Interviewer: The target is a DUF4783 domain-containing protein from Algoriphagus: MIYLILAAFISLGNPVDEVKVESIDPIVEALDRGSSSELAQYFDSSIQLNLNGKQGSYSSSQAEQVLKEFFRQNPPNSFAVVYSSQKNSRVNSYVGNYQSINRLFKVFLKVNEKDNSIRLYSLEFVAG

The starting binder is a nanobody, with both chains numbered sequentially: EVQLVESGGGLVQAGGSLRLSCVASGIDFELFAMAWYRQPPGNERDWVATIIVDFTVAADSVKGRFTVSRDNAKNTLYLQMNSLEPEDTATYYCWDDDNLIWGQGTLVTVSS

Computed backbone of the complex, before any changes:
Amino acid sequence: MIYLILAAFISLGNPVDEVKVESIDPIVEALDRGSSSELAQYFDSSIQLNLNGKQGSYSSSQAEQVLKEFFRQNPPNSFAVVYSSQKNSRVNSYVGNYQSINRLFKVFLKVNEKDNSIRLYSLEFVAG
Amino acid sequence: EVQLVESGGGLVQAGGSLRLSCVASGIDFELFAMAWYRQPPGNERDWVATIIVDFTVAADSVKGRFTVSRDNAKNTLYLQMNSLEPEDTATYYCWDDDNLIWGQGTLVTVSS
């Protein structure tokens, strides 16, 4: 017999300071769908991009436009993380395989924690 | 001033080996993401290999032949290159992905 615990429903405006650091799953899903608009929700105020040798620092809106074109030219069949690392409590580095129809890219991405949320500040696609 | 200095390039016969070094100076030595790139004559700069902490990954064209490593006590990144081919001829650059700094490059020429 499994007992269900009824949670009290509090409708008053409680503080939202219980926000937790999210995983990178939404970023991974956005990459897997090739959606620059979904990915842009997680950009830091500026982001370092390297798109197969084209490096630059971009504002969030500029990066969204540049990545929209990149995904149009290189639509993903799949994206999977193959390595993750944490240098300290605020920086996470990830390596993934981005399989486009005609091409495999190694993807290097870096996130940090700001205001209890994950922000993407570096994204690199290199053809291997 | 932050600097990366590559060394160890030179002329080598096909099938030979070289070890490149990249010494970092003037930086906070918490280097977690370092890479090697190469620029063949007349071509774009291509990714070769990356090391993040103790994780390494290499481009398919050099996988199994090139090994990236580092010695944090010496602030030095290494690229061990084995079974060299003429197509490996390039200027090799060290890249610090955390500080966004390139080295000056070291030329590797592989003769047939």
């Amino acid at each position: 017999m499994i007992y269900l615990i009824l949670a009290a429903f509090i409708s008053l405006g409680n503080p939202v300071d219980e926000v937790k650091v999210e995983s990178i799953d939404p970023i991974v899903e956005a990459l897997d769908r090739g959606s620059s608009s979904e990915l842009a929700q997680y950009f830091d105020s500026s982001i370092q991009l390297n798109l197969n040798g084209k490096q630059g620092s971009y504002s969030s809106s500029q990066a969204e436009q540049v990545l929209k074109e990149f995904f149009r030219q290189n639509p993903p069949n799949s994206f999977a993380v193959v390595y993750s690392s944490q240098k300290n409590s605020r920086v996470n580095s990830y390596v993934g395989n981005y399989q486009s129809i005609n091409r495999l890219f190694k993807v290097f991405l870096k996130v940090n924690e700001k205001d209890n949320s994950i922000r993407l500040y570096s994204l690199e696609f290199v053809a291997g | 001033e932050v600097q990366l200095v590559e060394s160890g390039g030179g002329l080598v016969q096909a099938g030979g080996s070289l070890r490149l070094s990249c010494v970092a100076s003037g930086i906070d030595f918490e280097l977690f993401a370092m890479a090697w790139y190469r620029q063949p004559p007349g071509n774009e700069r291509d990714w070769v290999a990356t090391i993040i902490v103790d994780f390494t990954v290499a481009a398919d064209s050099v996988k199994g032949r090139f090994t990236v490593s580092r010695d944090n006590a010496k602030n030095t990144l290494y690229l061990q290159m084995n079974s060299l081919e003429p197509e490996d001829t390039a200027t090799y650059y060290c890249w610090d992905d955390d500080n966004l700094i390139w080295g000056q490059g070291t030329l590797v020429t592989v003769s047939s």

All structures and binding effects here come from computation rather than measurement. What does the binder mutation V53Y do?

Designer: It is expected to hurt. V53, in CDR2, only grazes the target's Y83 and S85, and with tyrosine the binder has no reliably predicted placement. There may be too little room for a ring, so valine stays.

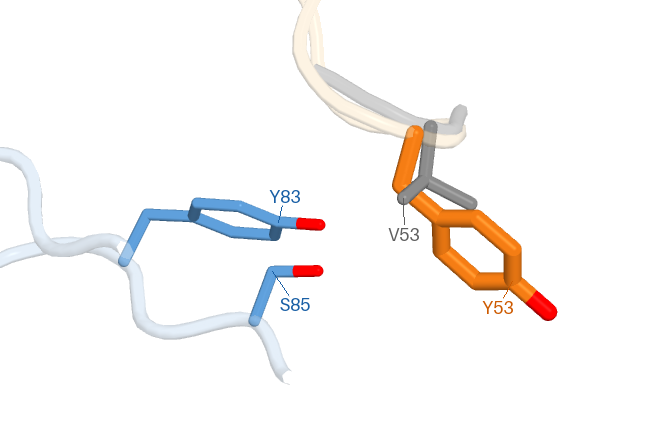
V53Y laid onto the earlier pose, with the old side chain gray, the new one orange and the target's Y83 and S85 blue. Only one of the repeated predictions is pictured each time, with dashes for its possible hydrogen bonds; a bond that most other predictions lack is treated as absent in the text.

Interviewer: What about V53G?

Designer: That is expected to help, and it becomes the working design. Glycine makes no lasting contact, but the binder's W102 gains a hydrogen bond to the target's Q55. Less bulk or a freer backbone may let the binder settle differently.

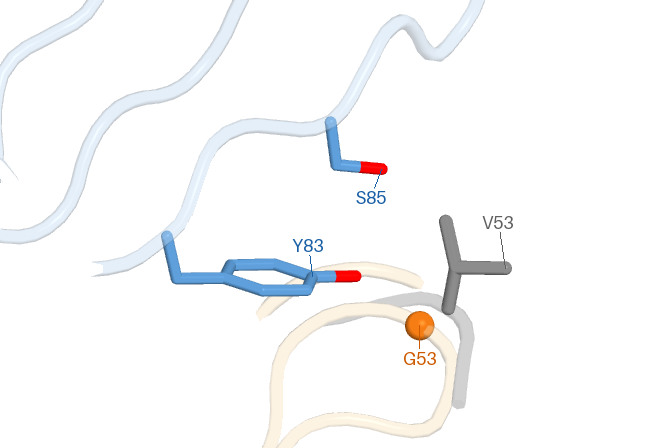
V53G beside the target's Y83 and S85.

Interviewer: And L100Q, in CDR3?

Designer: It is predicted to be damaging, so leucine stays. Either side chain rests against the target's Q48. Elsewhere, the binder's Y37 gains contacts with the target's E124 and V126, but its V57 leaves the target's K106, and its D97 loses a backbone hydrogen bond to the target's K110. Those losses may outweigh the gains.

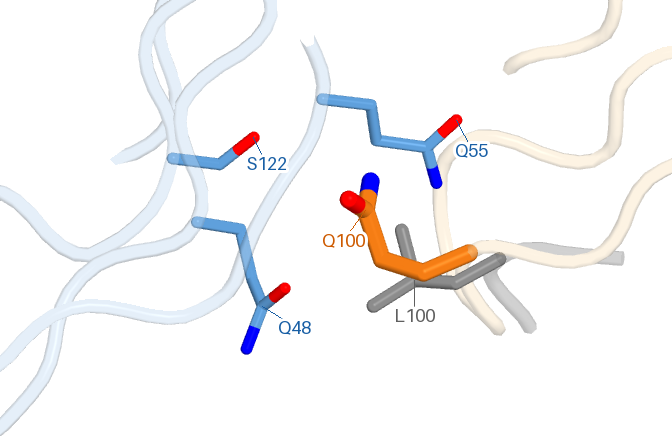
L100Q with the target's Q48, Q55 and S122.

Interviewer: How does D97N fare in the same loop?

Designer: It is expected to hurt badly and is dropped. D97 forms a salt bridge with the target's K110, though it also lies near the target's negative E124. Asparagine removes the charge, and no dependable pose emerges. The salt bridge would be lost, but that alone need not explain the result.

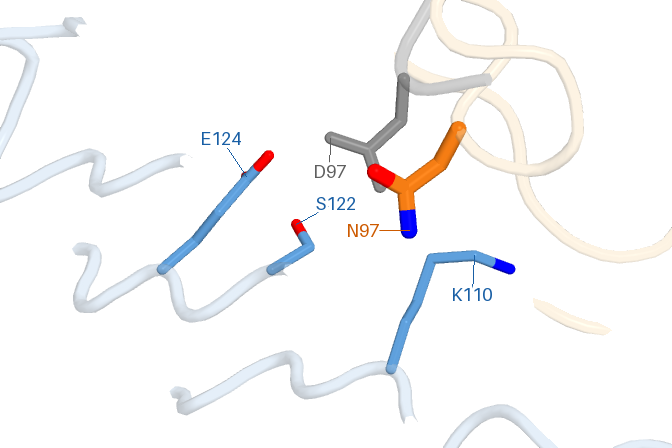
D97N with the target's K110, S122 and E124.

Interviewer: What happens with F55W, in CDR2?

Designer: This variant is predicted to be severely damaging and is set aside. F55 lies against the target's Y83 and V95, whereas tryptophan leaves the binder's placement uncertain. Its double ring may be too large for that hydrophobic patch.

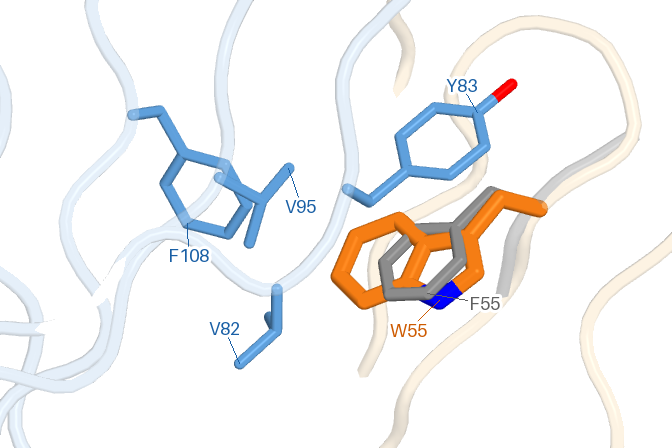
F55W laid onto the earlier pose, with the target's V82, Y83, V95 and F108.

Interviewer: And A33H, in CDR1?

Designer: Histidine is predicted to be advantageous and joins the working design. Alanine hardly reaches the target's K110, while histidine presses against both K110 and F108. It probably fills unused space, although the binder's I52 loses contact with the target's Y83.

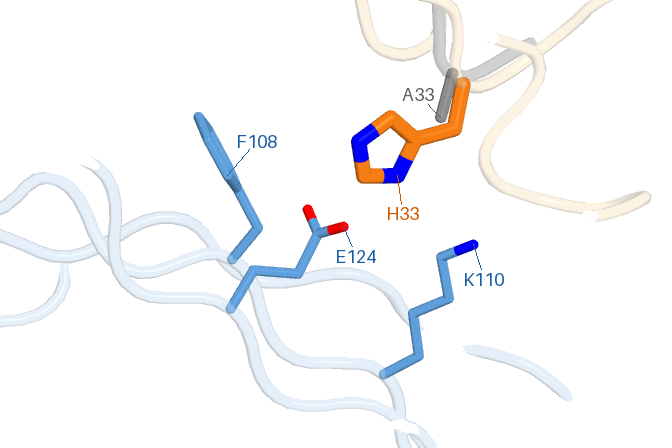
A33H with the target's F108, K110 and E124.

Interviewer: What does the CDR2 pair I52L/F55Y do?

Designer: Together they are expected to help, and both are carried forward. Where I52 touches only the target's F108, leucine also reaches its Y83 and S93. Y55 keeps the ring's contacts with the target's Y83 and V95, adds V82 and hydrogen-bonds to K106, plausibly because its hydroxyl suits the patch's polar edge.

Elsewhere, the binder's H33 and Y37 gain hydrogen bonds to the target's K110 and E124 respectively, and its F32 meets the target's S85, while its W47 and V57 give up some packing. Neither mutation can be credited alone.

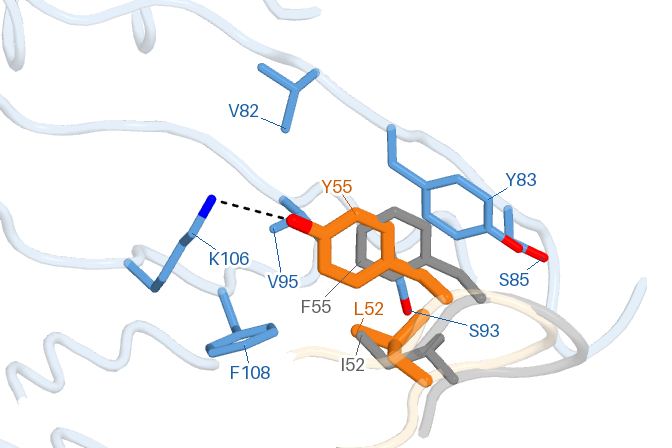
I52L/F55Y with the target's V82, Y83, S93, V95, K106 and F108.

Interviewer: How about L100N?

Designer: It is predicted to be tolerated, without benefit, so leucine remains. Asparagine trades leucine's packing against the target's Q48 for a light brush with Q48 and Q55. The binder also loses hydrogen bonds from Y37 and the D97 backbone, so the contacts don't explain the even result.

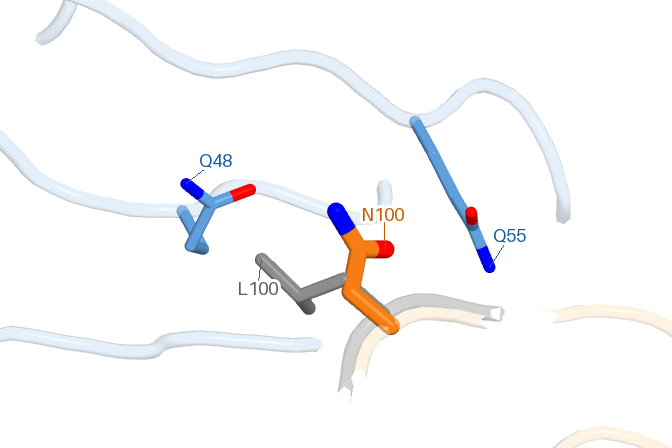
L100N with the target's Q48 and Q55.

Interviewer: What about T50W, in CDR2?

Designer: Tryptophan is expected to hurt a great deal, and threonine stays. Both touch the target's F108, and tryptophan also reaches its E124. However, the binder's L52 loses F108 and its Y37 loses the bond to E124, suggesting that the large ring displaces its neighbours.

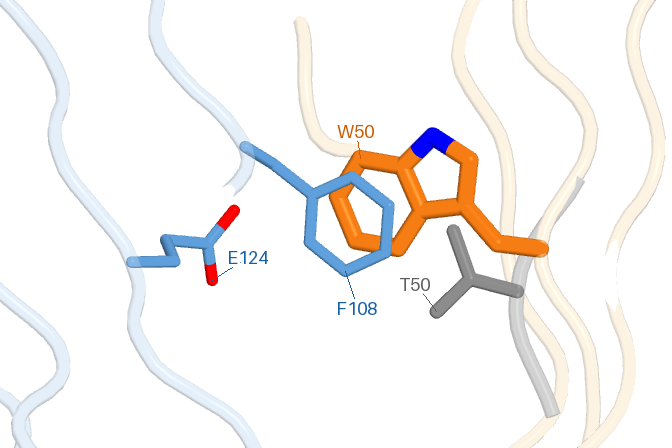
T50W with the target's F108 and E124.

Interviewer: And D97W?

Designer: That mutation is predicted to be damaging and is not kept. Tryptophan lies against the target's N50 and E124 and hydrogen-bonds to the latter, but aspartate's links to the target's K110 are gone. The added packing apparently cannot replace them.

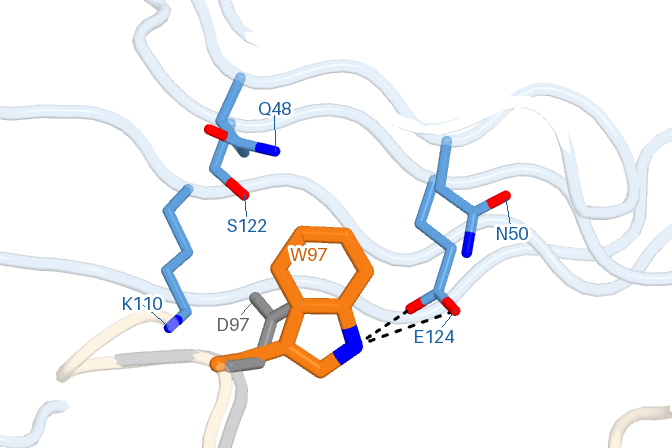
D97W with the target's Q48, N50, K110, S122 and E124.

Interviewer: What does D97S do?

Designer: It is expected to help and enters the working design. Serine gives up the salt bridge but hydrogen-bonds to both K110 and E124 on the target, while the binder's Y37 lets go of E124. A small hydroxyl can both accept and donate, which may suit a spot between opposite charges. Relieving repulsion is probably only part of it, since neutral asparagine fares so poorly in an earlier background.

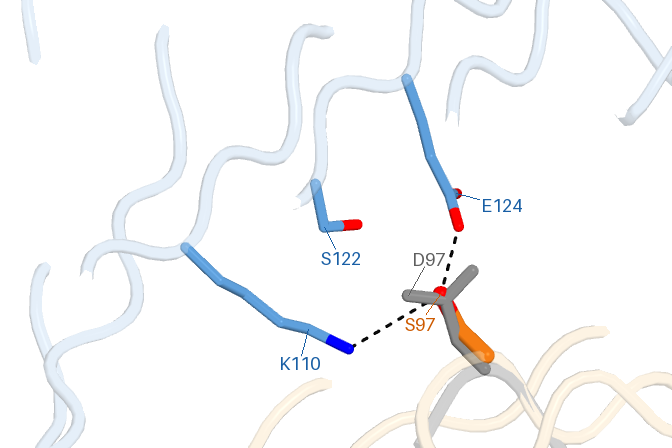
D97S with the target's K110, S122 and E124.

Interviewer: How does T50F fare?

Designer: It is predicted to be highly damaging, so threonine remains. Phenylalanine keeps the target's F108 and adds V126, but contacts shift around the target's C-terminus, where G128 loses a backbone hydrogen bond with the binder's S61. The binder's Y37 also leaves the target's G53. As with tryptophan, bulk here seems to disturb the wider fit.

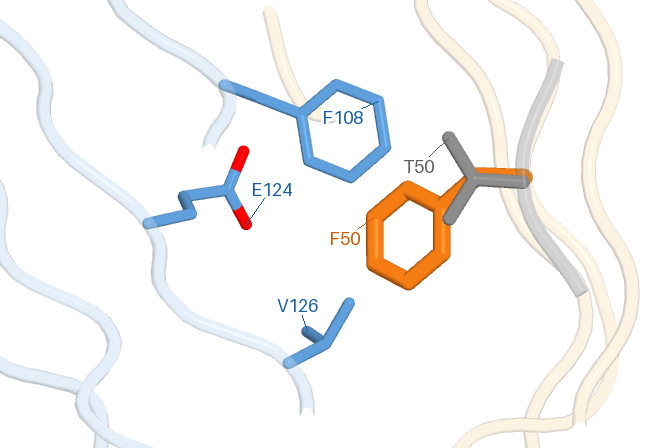
T50F with the target's F108, E124 and V126.

Interviewer: And F32Y, in CDR1?

Designer: Little change is expected, and phenylalanine stays. F32 sits against the target's S85, K87 and S93. Tyrosine keeps the latter two and hydrogen-bonds to S85 instead, apparently an even exchange.

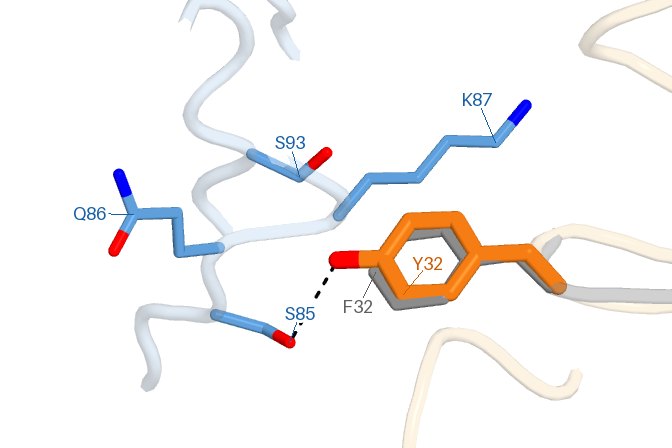
F32Y with the target's S85, Q86, K87 and S93.

Interviewer: What about D28L, also in CDR1?

Designer: It is predicted to be neutral and is not adopted. Neither aspartate nor leucine holds a consistent contact with the target.

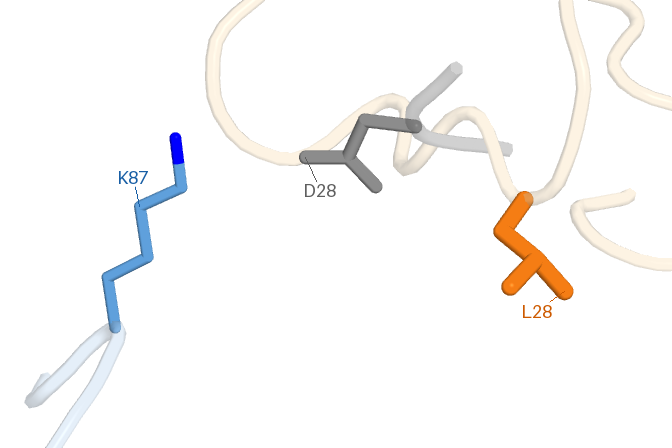
D28L with the target's K87.

Interviewer: What happens with H33Y?

Designer: It is expected to hurt severely, so histidine stays. Tyrosine still lies against the target's F108 and K110, but its hydrogen bond goes to E124 instead of K110, and the binder's Y37 loses the target's G53. The longer side chain may overfill a space that histidine fits.

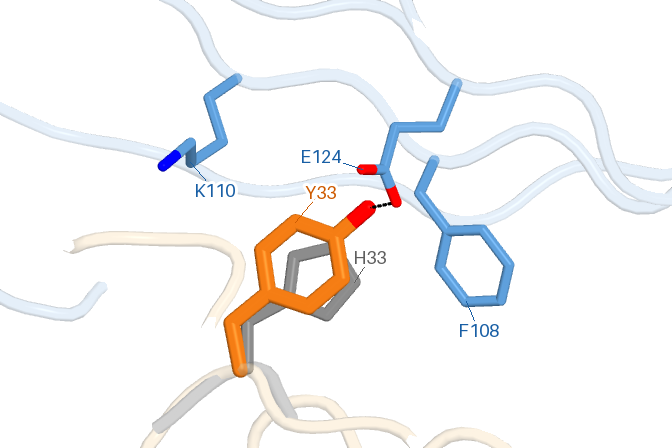
H33Y with the target's F108, K110 and E124.

Interviewer: And D28Y?

Designer: Tyrosine is predicted to be tolerated, with no gain, so aspartate remains. The ring, like the acid, finds no lasting partner on the target.

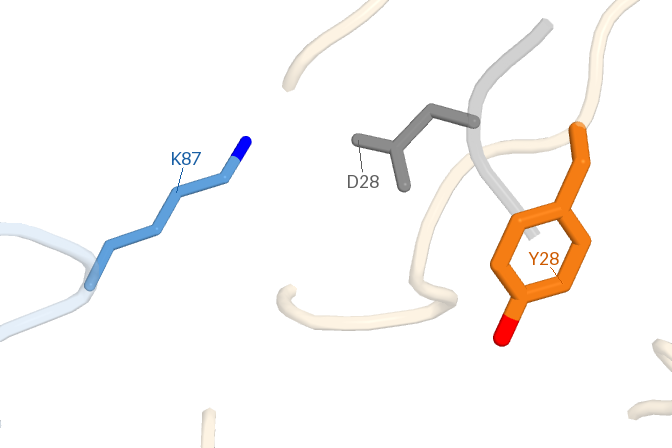
D28Y with the target's K87.

Interviewer: What does L100Q do in the present working design?

Designer: Here it is expected to make little difference, and leucine is retained. Both residues again rest against the target's Q48. The earlier losses elsewhere don't recur, which suggests that this mutation's cost depends on the surrounding sequence.

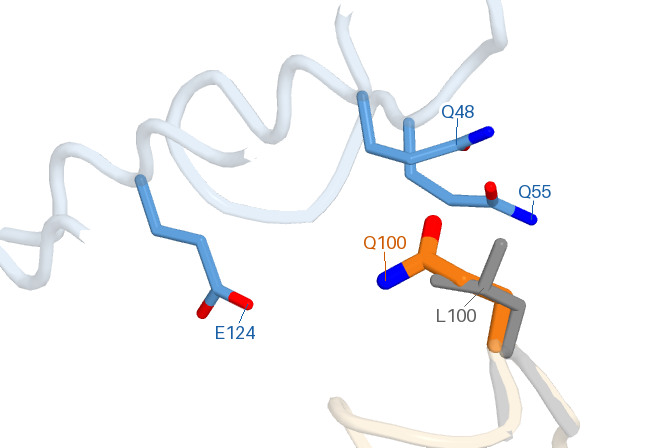
L100Q with the target's Q48, Q55 and E124.

Interviewer: How about D28E?

Designer: It is expected neither to help nor to hurt, so aspartate stays. Glutamate carries the same charge farther out and still makes no stable contact with the target.

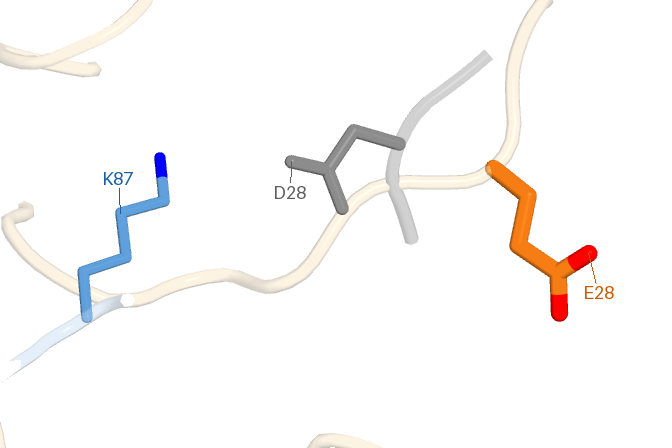
D28E with the target's K87.

Interviewer: Which design comes out best overall?

Designer: The one carrying A33H/I52L/V53G/F55Y/D97S, which has a confidently modelled interface and is predicted to be far better than the start: EVQLVESGGGLVQAGGSLRLSCVASGIDFELFHMAWYRQPPGNERDWVATILGDYTVAADSVKGRFTVSRDNAKNTLYLQMNSLEPEDTATYYCWDSDNLIWGQGTLVTVSS

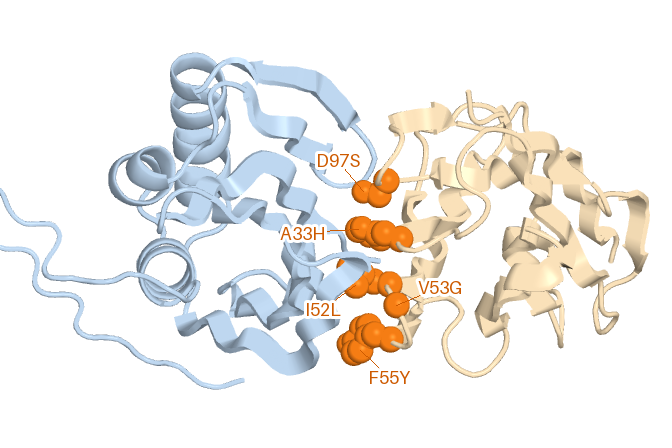
The whole final complex, with the target pale blue, the binder pale orange and side chains that differ from the start as orange spheres.

Interviewer: What does this target want from a binder?

Designer: The predictions favor closely fitted cover for the target's strand residues Y83, V95 and F108. On the binder, that means a small threonine at 50, histidine at 33, and leucine at 52 paired with tyrosine at 55, with glycine preferred at 53. The binder's F32 and framework W47 extend the packing, while its D60 and S61 make backbone hydrogen bonds with the target's G128.

The target's charged residues appear to want well-placed polar partners: the binder's S97 for K110 and E124, its D98 for salt bridges to K87 and K110, and its Y55 for a hydrogen bond to K106.

The predictions disfavor aromatic rings at binder position 50, tyrosine at 33 or 53, tryptophan at 55 or 97, and asparagine at 97. Position 28 accepts every replacement tried, 32 accommodates tyrosine, and 100 takes an amide in some backgrounds.